Designing a minibinder against the UPF0125 protein GXP23_05470

The target is GXP23_05470, a UPF0125 family protein from Gammaproteobacteria, and the sequence used may be one domain of it. The binding site spans several strands, their neighboring loops and the start of a helix.

Target sequence: MSDLSNYSSKDATTIHVEVIFALPDEQTVIEVELPGQATVDDAIRQSKIMEKYPEIDLEINKTGIFGKLTKRDTVLHPDDRVEIYRPLIADPKAIRKQRAKIRGKLKDY

Starting binder, a 66-residue minibinder: SRREEGERILASHYKYQGNMIVELMKEDPSPENRAFLMAIYEFIREEARGNPYAEEVMAEILRQLQ

Modelled complex:
């Protein structure tokens, strides 16, 4: 009984992780069960969070674990929290204002 | 608790964005790049306003940018 409560219904060869996407008004957390050796990319795909947020594009949105930028092929550990980040510029007003100030600089980055 | 958890999740997100600003500033410390990155910092700080965990994160990021 104690062994079951510590692992719940999951297999000893599986891991439980969370996948997160945070907007100012809504912070989504999806729990995912994965095989050992699963990666950040596996967690994101299994979570189906991109069906909830079709605007997520993993070529644009960076990913990390506990606030630290992490590559999508990184192998997960149990209880990792996989985070999908919004780009630094997420407000259309901010983008227009910044584009007026920094047009040449954006071409350099 | 749900609100508090949401605020902590947002603070983690802003920590990532702030750390990116710090790293970009280290890569190019020119006054022009600093002005660009500080403008981004200020927009993030305004988005974080009202969240005590995120405000603490943004204050720490500001110290690193000074």
């Amino acid at each position: 009984m104690s062994d079951l409560s510590n692992y719940s219904s999951k297999d000893a060869t599986t891991i439980h992780v969370e996948v997160i996407f945070a907007l100012p008004d809504e912070q989504t957390v999806i729990e995912v069960e994965l095989p050992g050796q699963a990666t950040v990319d596996d967690a994101i795909r299994q979570s189906k969070i991109m069906e909830k947020y079709p605007e997520i594009d993993l070529e644009i949105n960076k990913t990390g674990i506990f606030g630290k930028l992490t590559k999508r092929d990184t192998v997960l550990h149990p209880d990792d929290r996989v985070e999908i980040y919004r780009p630094l510029i997420a407000d259309p007003k901010a983008i227009r204002k910044q584009r007026a100030k920094i047009r040449g600089k954006l071409k350099d980055y | 608790s749900r609100r508090e958890e949401g605020e902590r999740i947002l603070a983690s997100h802003y920590k990532y964005q702030g750390n990116m600003i710090v790293e970009l500033m280290k890569e190019d410390p020119s006054p022009e790049n600093r002005a660009f990155l500080m403008a981004i910092y200020e927009f993030i700080r305004e988005e974080a306003r009202g969240n005590p965990y995120a405000e603490e994160v943004m204050a720490e990021i500001l110290r690193q940018l000074q």

All structures and outcomes here are computed, and none has been tested experimentally. Each trial makes one substitution in the baseline, the best binder so far, and a substitution is carried forward only if it improves on that baseline.

Trial 1. N33, in the binder's second helix, has no steady contact with the target. What does N33W do?

Result: It is predicted to impair binding. The complex can no longer be modelled with confidence. No contact of the old residue explains this, though the bulky tryptophan may disturb the binder's fold or approach.

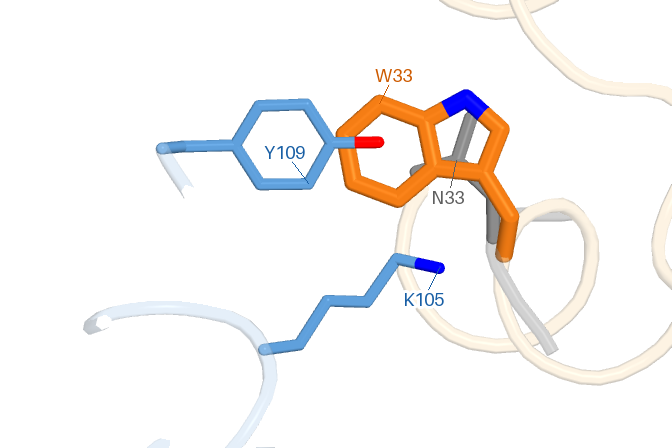
N33W laid onto the earlier pose near target K105 and Y109, with the old side chain gray, the new one orange and target residues blue. Each close-up shows one of several predicted models, with close polar atoms joined by dashes; the text goes by what most predictions agree on, which may be fewer bonds.

Trial 2. Binder E47, also in the second helix, forms a salt bridge with target R86. How does E47H fare?

Result: Computed binding goes down sharply, and the binder's placement becomes uncertain. Histidine carries no negative charge, so the lost pairing with the arginine is the likely cause.

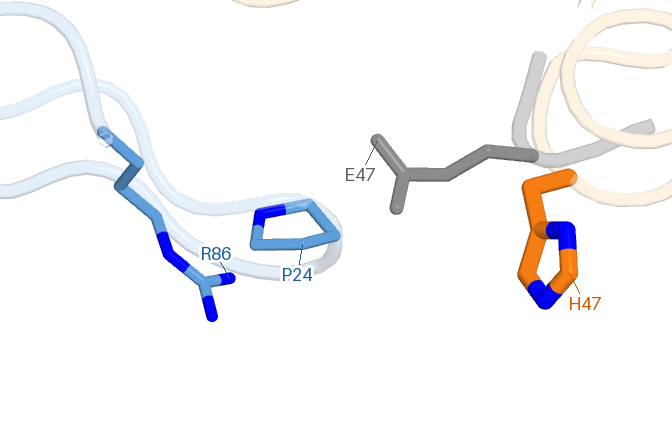
E47H with target P24 and R86.

Trial 3. Y16, in the binder's first helix, rests against target K62, L69 and Y85. What follows from Y16E?

Result: A large predicted loss, with no reliable binding geometry. Glutamate could in principle pair with the lysine, but it probably cannot replace a broad ring against the leucine and tyrosine.

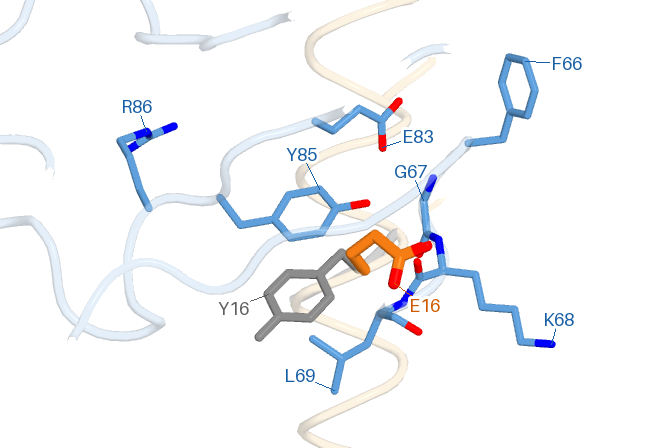
Y16E laid onto the earlier pose, with target residues including L69, E83 and Y85.

Trial 4. Binder H13, in the first helix, lies against target Y85 and R86 and hydrogen-bonds to R86. What is the effect of H13Q?

Result: It is predicted to boost binding, and Q13 enters the baseline. Glutamine touches the same residues and hydrogen-bonds to the backbone of R86, although binder S12 loses its bond to the backbone of target G67. A flexible amide may suit the target's main chain better than a rigid ring does.

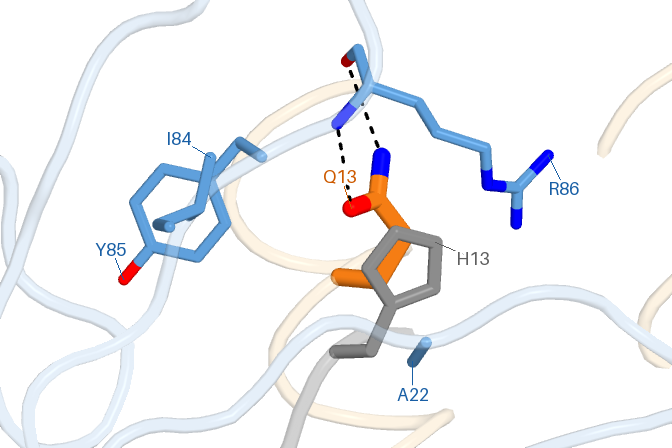
H13Q with target A22, I84, Y85 and R86.

Trial 5. Binder Q13 now touches target Y85 and R86 and bonds to the latter's backbone. What happens with Q13L?

Result: Binding is predicted to diminish greatly, and the model finds no dependable placement. Leucine is similar in size but its side chain cannot hydrogen-bond, which suggests that this position needs a polar group.

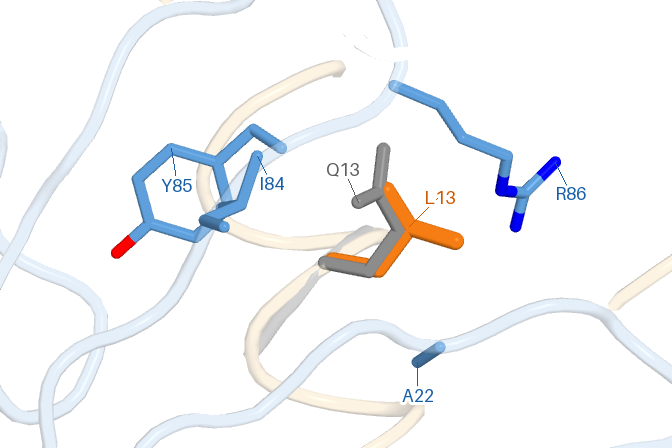
Q13L laid onto the earlier pose, with target A22, I84, Y85 and R86.

Trial 6. L10, in the binder's first helix, contacts target A22 and P24. How does the isomeric substitution L10I compare?

Result: It brings a large predicted loss. Isoleucine keeps P24 but leaves A22 for the target's acidic D25 and E26, while binder Q17 gains a hydrogen bond to the backbone of target R86. Branching close to the main chain may keep isoleucine from the nonpolar spot that leucine reaches.

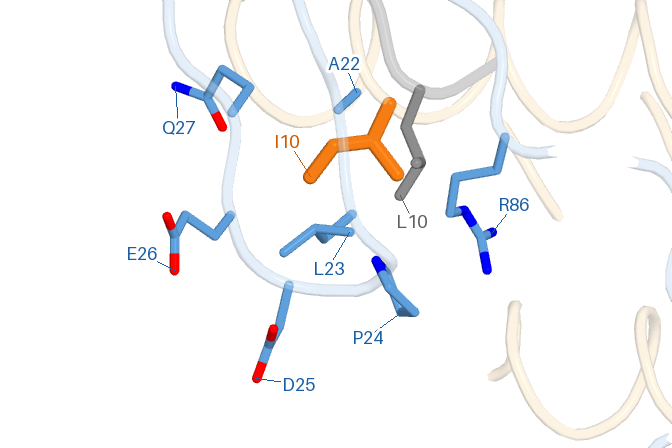
L10I with target A22, P24, D25, E26 and their neighbors.

Trial 7. Binder K15, in the first helix, only grazes target G67. What comes of K15Q?

Result: Computed binding is essentially unchanged, so the baseline keeps K15. Glutamine makes no lasting target contact, and binder I40 picks up target I89. Position 15 seems too peripheral for this exchange to matter.

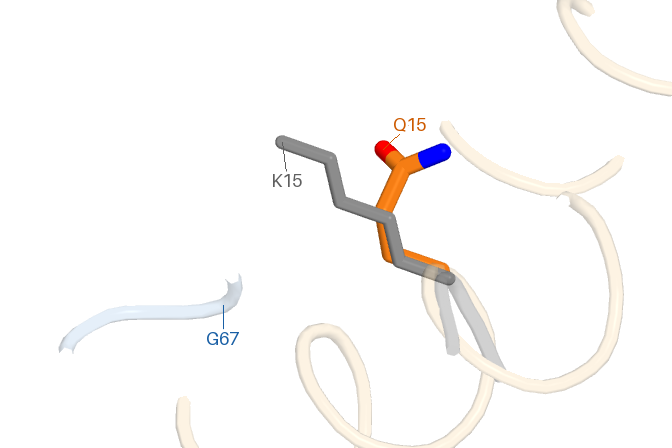
K15Q with target G67.

Trial 8. Binder Q13 sits against target Y85 and R86, bonded to the R86 backbone. What does Q13E do?

Result: Computed binding goes down. Glutamate keeps those contacts and adds a salt bridge with R86, and binder I40 reaches target I89. However, binder I9 loses target Q27, binder S12 loses its hydrogen bond to target E83, and binder I21 loses target L88. The new charge pair may shift the helix at the expense of contacts along its length.

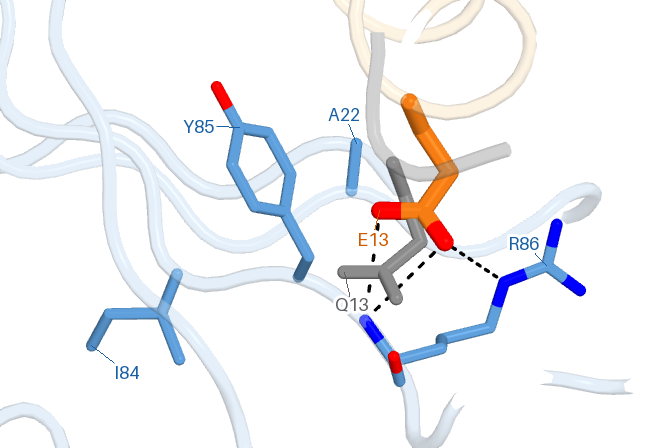
Q13E with target A22, I84, Y85 and R86.

Trial 9. Binder Q17, a helical turn further along, hydrogen-bonds to the backbone of target P87 and touches target L88. How does Q17E fare?

Result: A predicted gain, and E17 joins the baseline. Glutamate trades the backbone bond for a salt bridge with target R86 while keeping L88, and binder L10 adds target L23. The substitution that cost predicted binding at position 13 helps here, perhaps because the arginine can be reached without straining the rest of the interface.

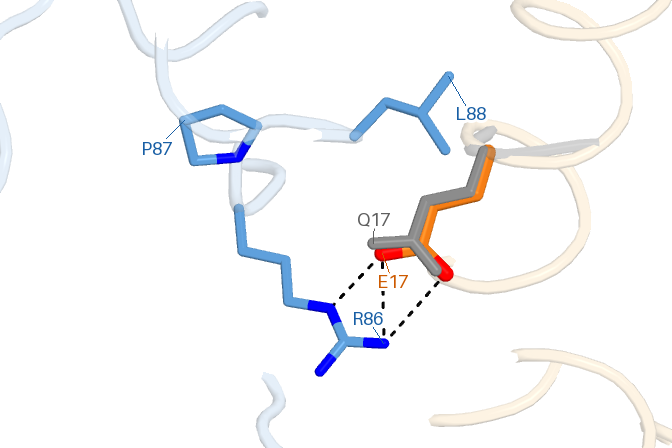
Q17E with target R86, P87 and L88, the old binder laid onto the new pose.

Trial 10. M20, in the binder's first helix, makes only glancing contact with target L88. What follows from M20R?

Result: It is predicted to improve binding, and R20 is carried forward. Arginine lies against target L88 and D91 and forms a salt bridge with D91. Binder E17 also settles against target R86, and binder L24 meets target P92. The long side chain probably serves twice, with its stem covering the leucine and its charged tip pairing with the aspartate.

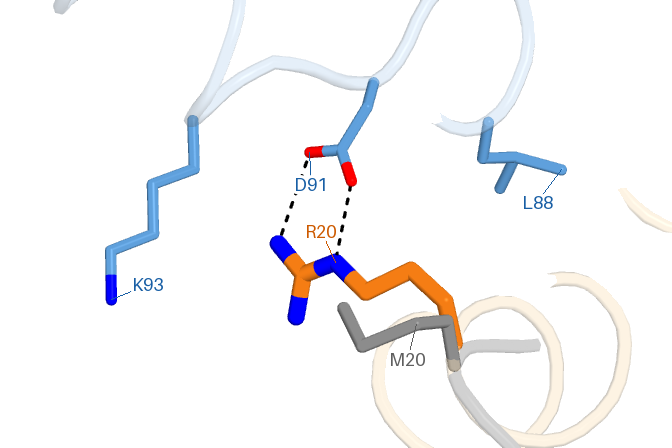
M20R with target L88, D91 and K93.

Trial 11. From the second helix, binder I40 contacts target L88 and I89. What is the effect of I40A?

Result: The substitution is predicted to diminish binding. Alanine has no steady contact with the target, and is presumably too short to cover this hydrophobic stretch of loop.

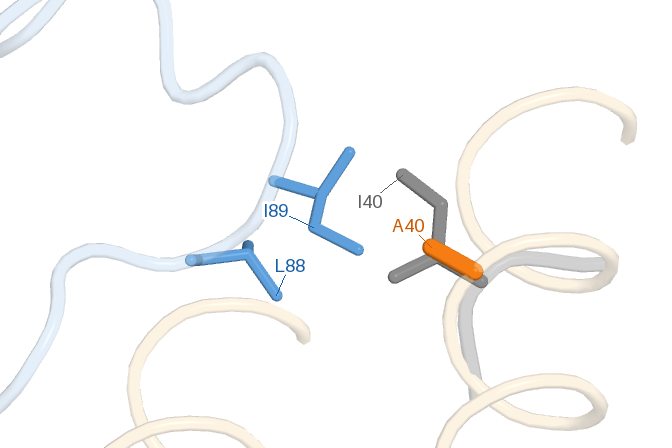
I40A with target L88 and I89.

Trial 12. Binder Y16 still rests against target K62, L69 and Y85. What happens with Y16A?

Result: Computed binding goes down steeply, and no trustworthy pose emerges. Alanine adds no charge and suits a helix, so the missing phenolic side chain is the likely cause.

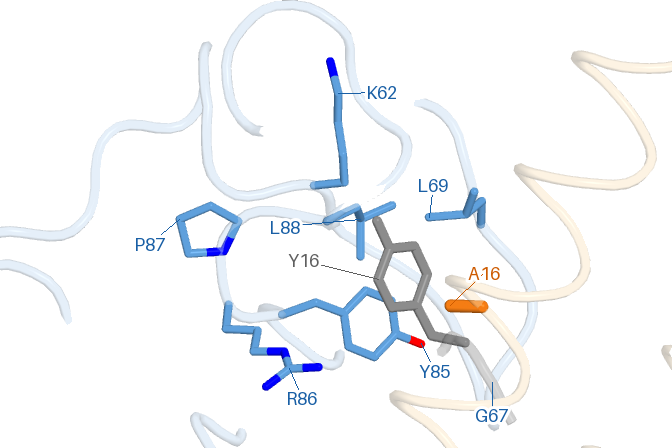
Y16A with target K62, L69, Y85 and their neighbors.

Trial 13. Binder R20 touches target L88 and forms a salt bridge with target D91. How does R20K, which keeps the charge, compare?

Result: A predicted loss. Lysine retains L88 but misses D91. Binder E17 sits less closely against target R86, binder L24 loses target P92, and binder I40 moves from target I89 to I95, while binder F43 gains target Q98. Positive charge alone seems insufficient, and arginine's longer reach and broader tip may be what secures the aspartate.

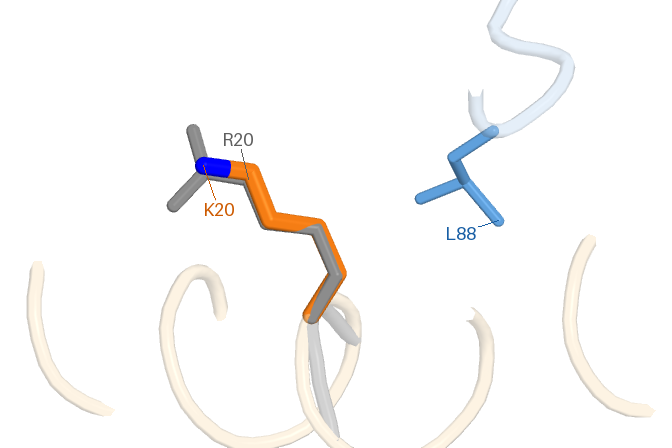
R20K with target L88, the old binder laid onto the new pose.

Trial 14. What does Y16M do at the position where the binder's tyrosine meets target K62, L69 and Y85?

Result: It is predicted to impair binding severely, leaving the binder's position in doubt. Methionine is sizeable and hydrophobic, so those properties apparently cannot stand in for a flat ring with a polar tip.

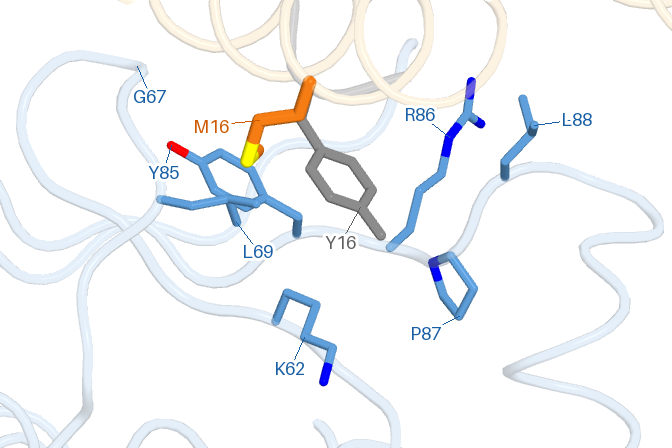
Y16M laid onto the earlier pose, with target K62, L69, Y85 and their neighbors.

Trial 15. Y16N puts a small amide in place of the binder ring that touches target K62, L69 and Y85. How does it fare?

Result: The predicted loss is large, and the modelled complex is unreliable. Asparagine can hydrogen-bond, but probably lacks the length and surface to span this patch.

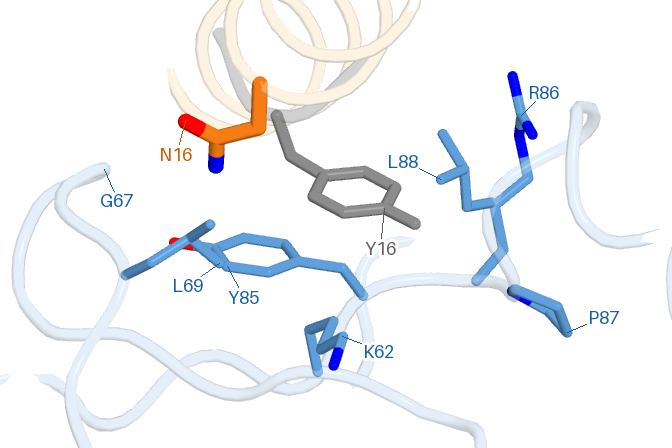
Y16N with target K62, L69, Y85 and their neighbors.

Trial 16. Binder L24, in the first helix, touches target P92. What comes of L24F?

Result: Computed binding goes down by a wide margin. Phenylalanine contacts target L88, A90 and D91 as well as P92, but binder R20 loses its contact and salt bridge with D91, and binder E17 sits less closely against target R86. The ring appears to crowd out the arginine, exchanging a useful interaction for less useful ones.

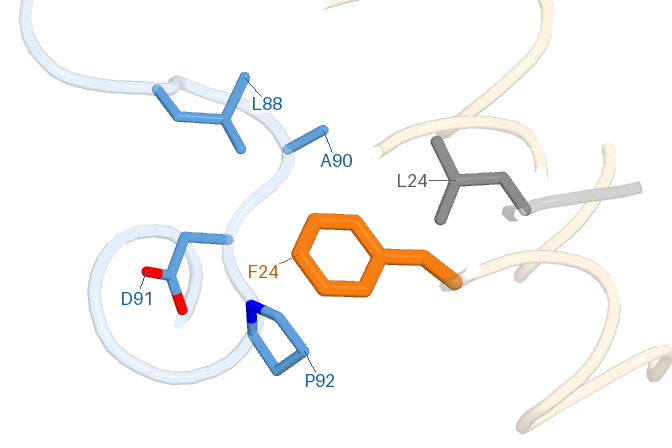
L24F with target L88, A90, D91 and P92.

Trial 17. Y16F removes only the hydroxyl from the binder residue that contacts target K62, L69 and Y85. What is its effect?

Result: Binding is predicted to diminish greatly. Phenylalanine keeps L69 and Y85 but loses K62, and binder E17 and R20 fit less closely against target R86 and D91, respectively. With the other substitutions here, this suggests that the ring helps seat the binder and the hydroxyl extends it to the lysine, although no hydrogen bond is identified there.

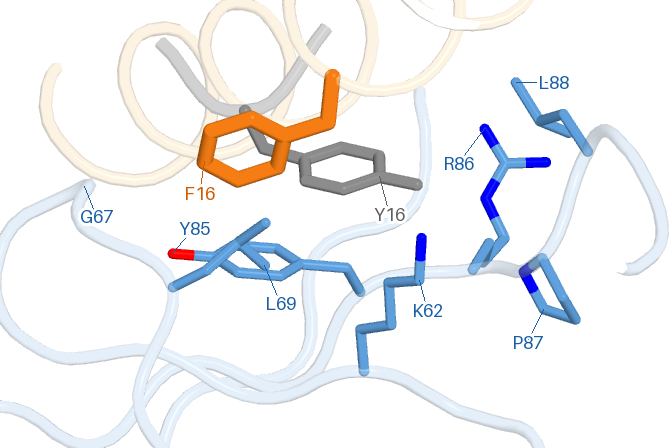
Y16F with target K62, L69, Y85 and their neighbors.

The best design is the baseline from trial 10, carrying H13Q, Q17E and M20R. It has a confidently modelled interface and a large predicted gain in binding over the start.

Final binder: SRREEGERILASQYKYEGNRIVELMKEDPSPENRAFLMAIYEFIREEARGNPYAEEVMAEILRQLQ

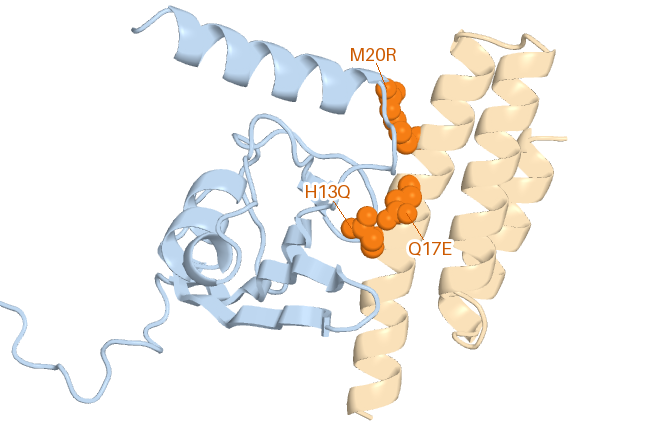
The final complex, with the target pale blue, the binder pale orange and the side chains that differ from the start as orange spheres.

For this target, the predictions favor a helix laid along target residues Y85 to P92 and supported by a second helix. On the binder, they favor tyrosine at 16 against target K62, L69 and Y85, a neutral amide at 13 for the backbone of target R86, and glutamates at 17 and 47 for that arginine's charge. Arginine at binder position 20 pairs with target D91. Nonpolar contact comes from binder leucines at 10 and 24, against target A22 to P24 and P92 respectively, and from isoleucine at 40 against target L88 and I89. Binder E5, S12, I9 and I21 also meet target R81, E83, I20 and L88, respectively, but go untested.

The predictions disfavor every replacement tried for binder Y16, even phenylalanine, along with leucine or glutamate at 13, isoleucine at 10, lysine at 20, alanine at 40, histidine at 47, and bulky rings at 24 or 33. Binder position 15 tolerates glutamine. An added contact or salt bridge tends to be favored only when the surrounding interface largely holds.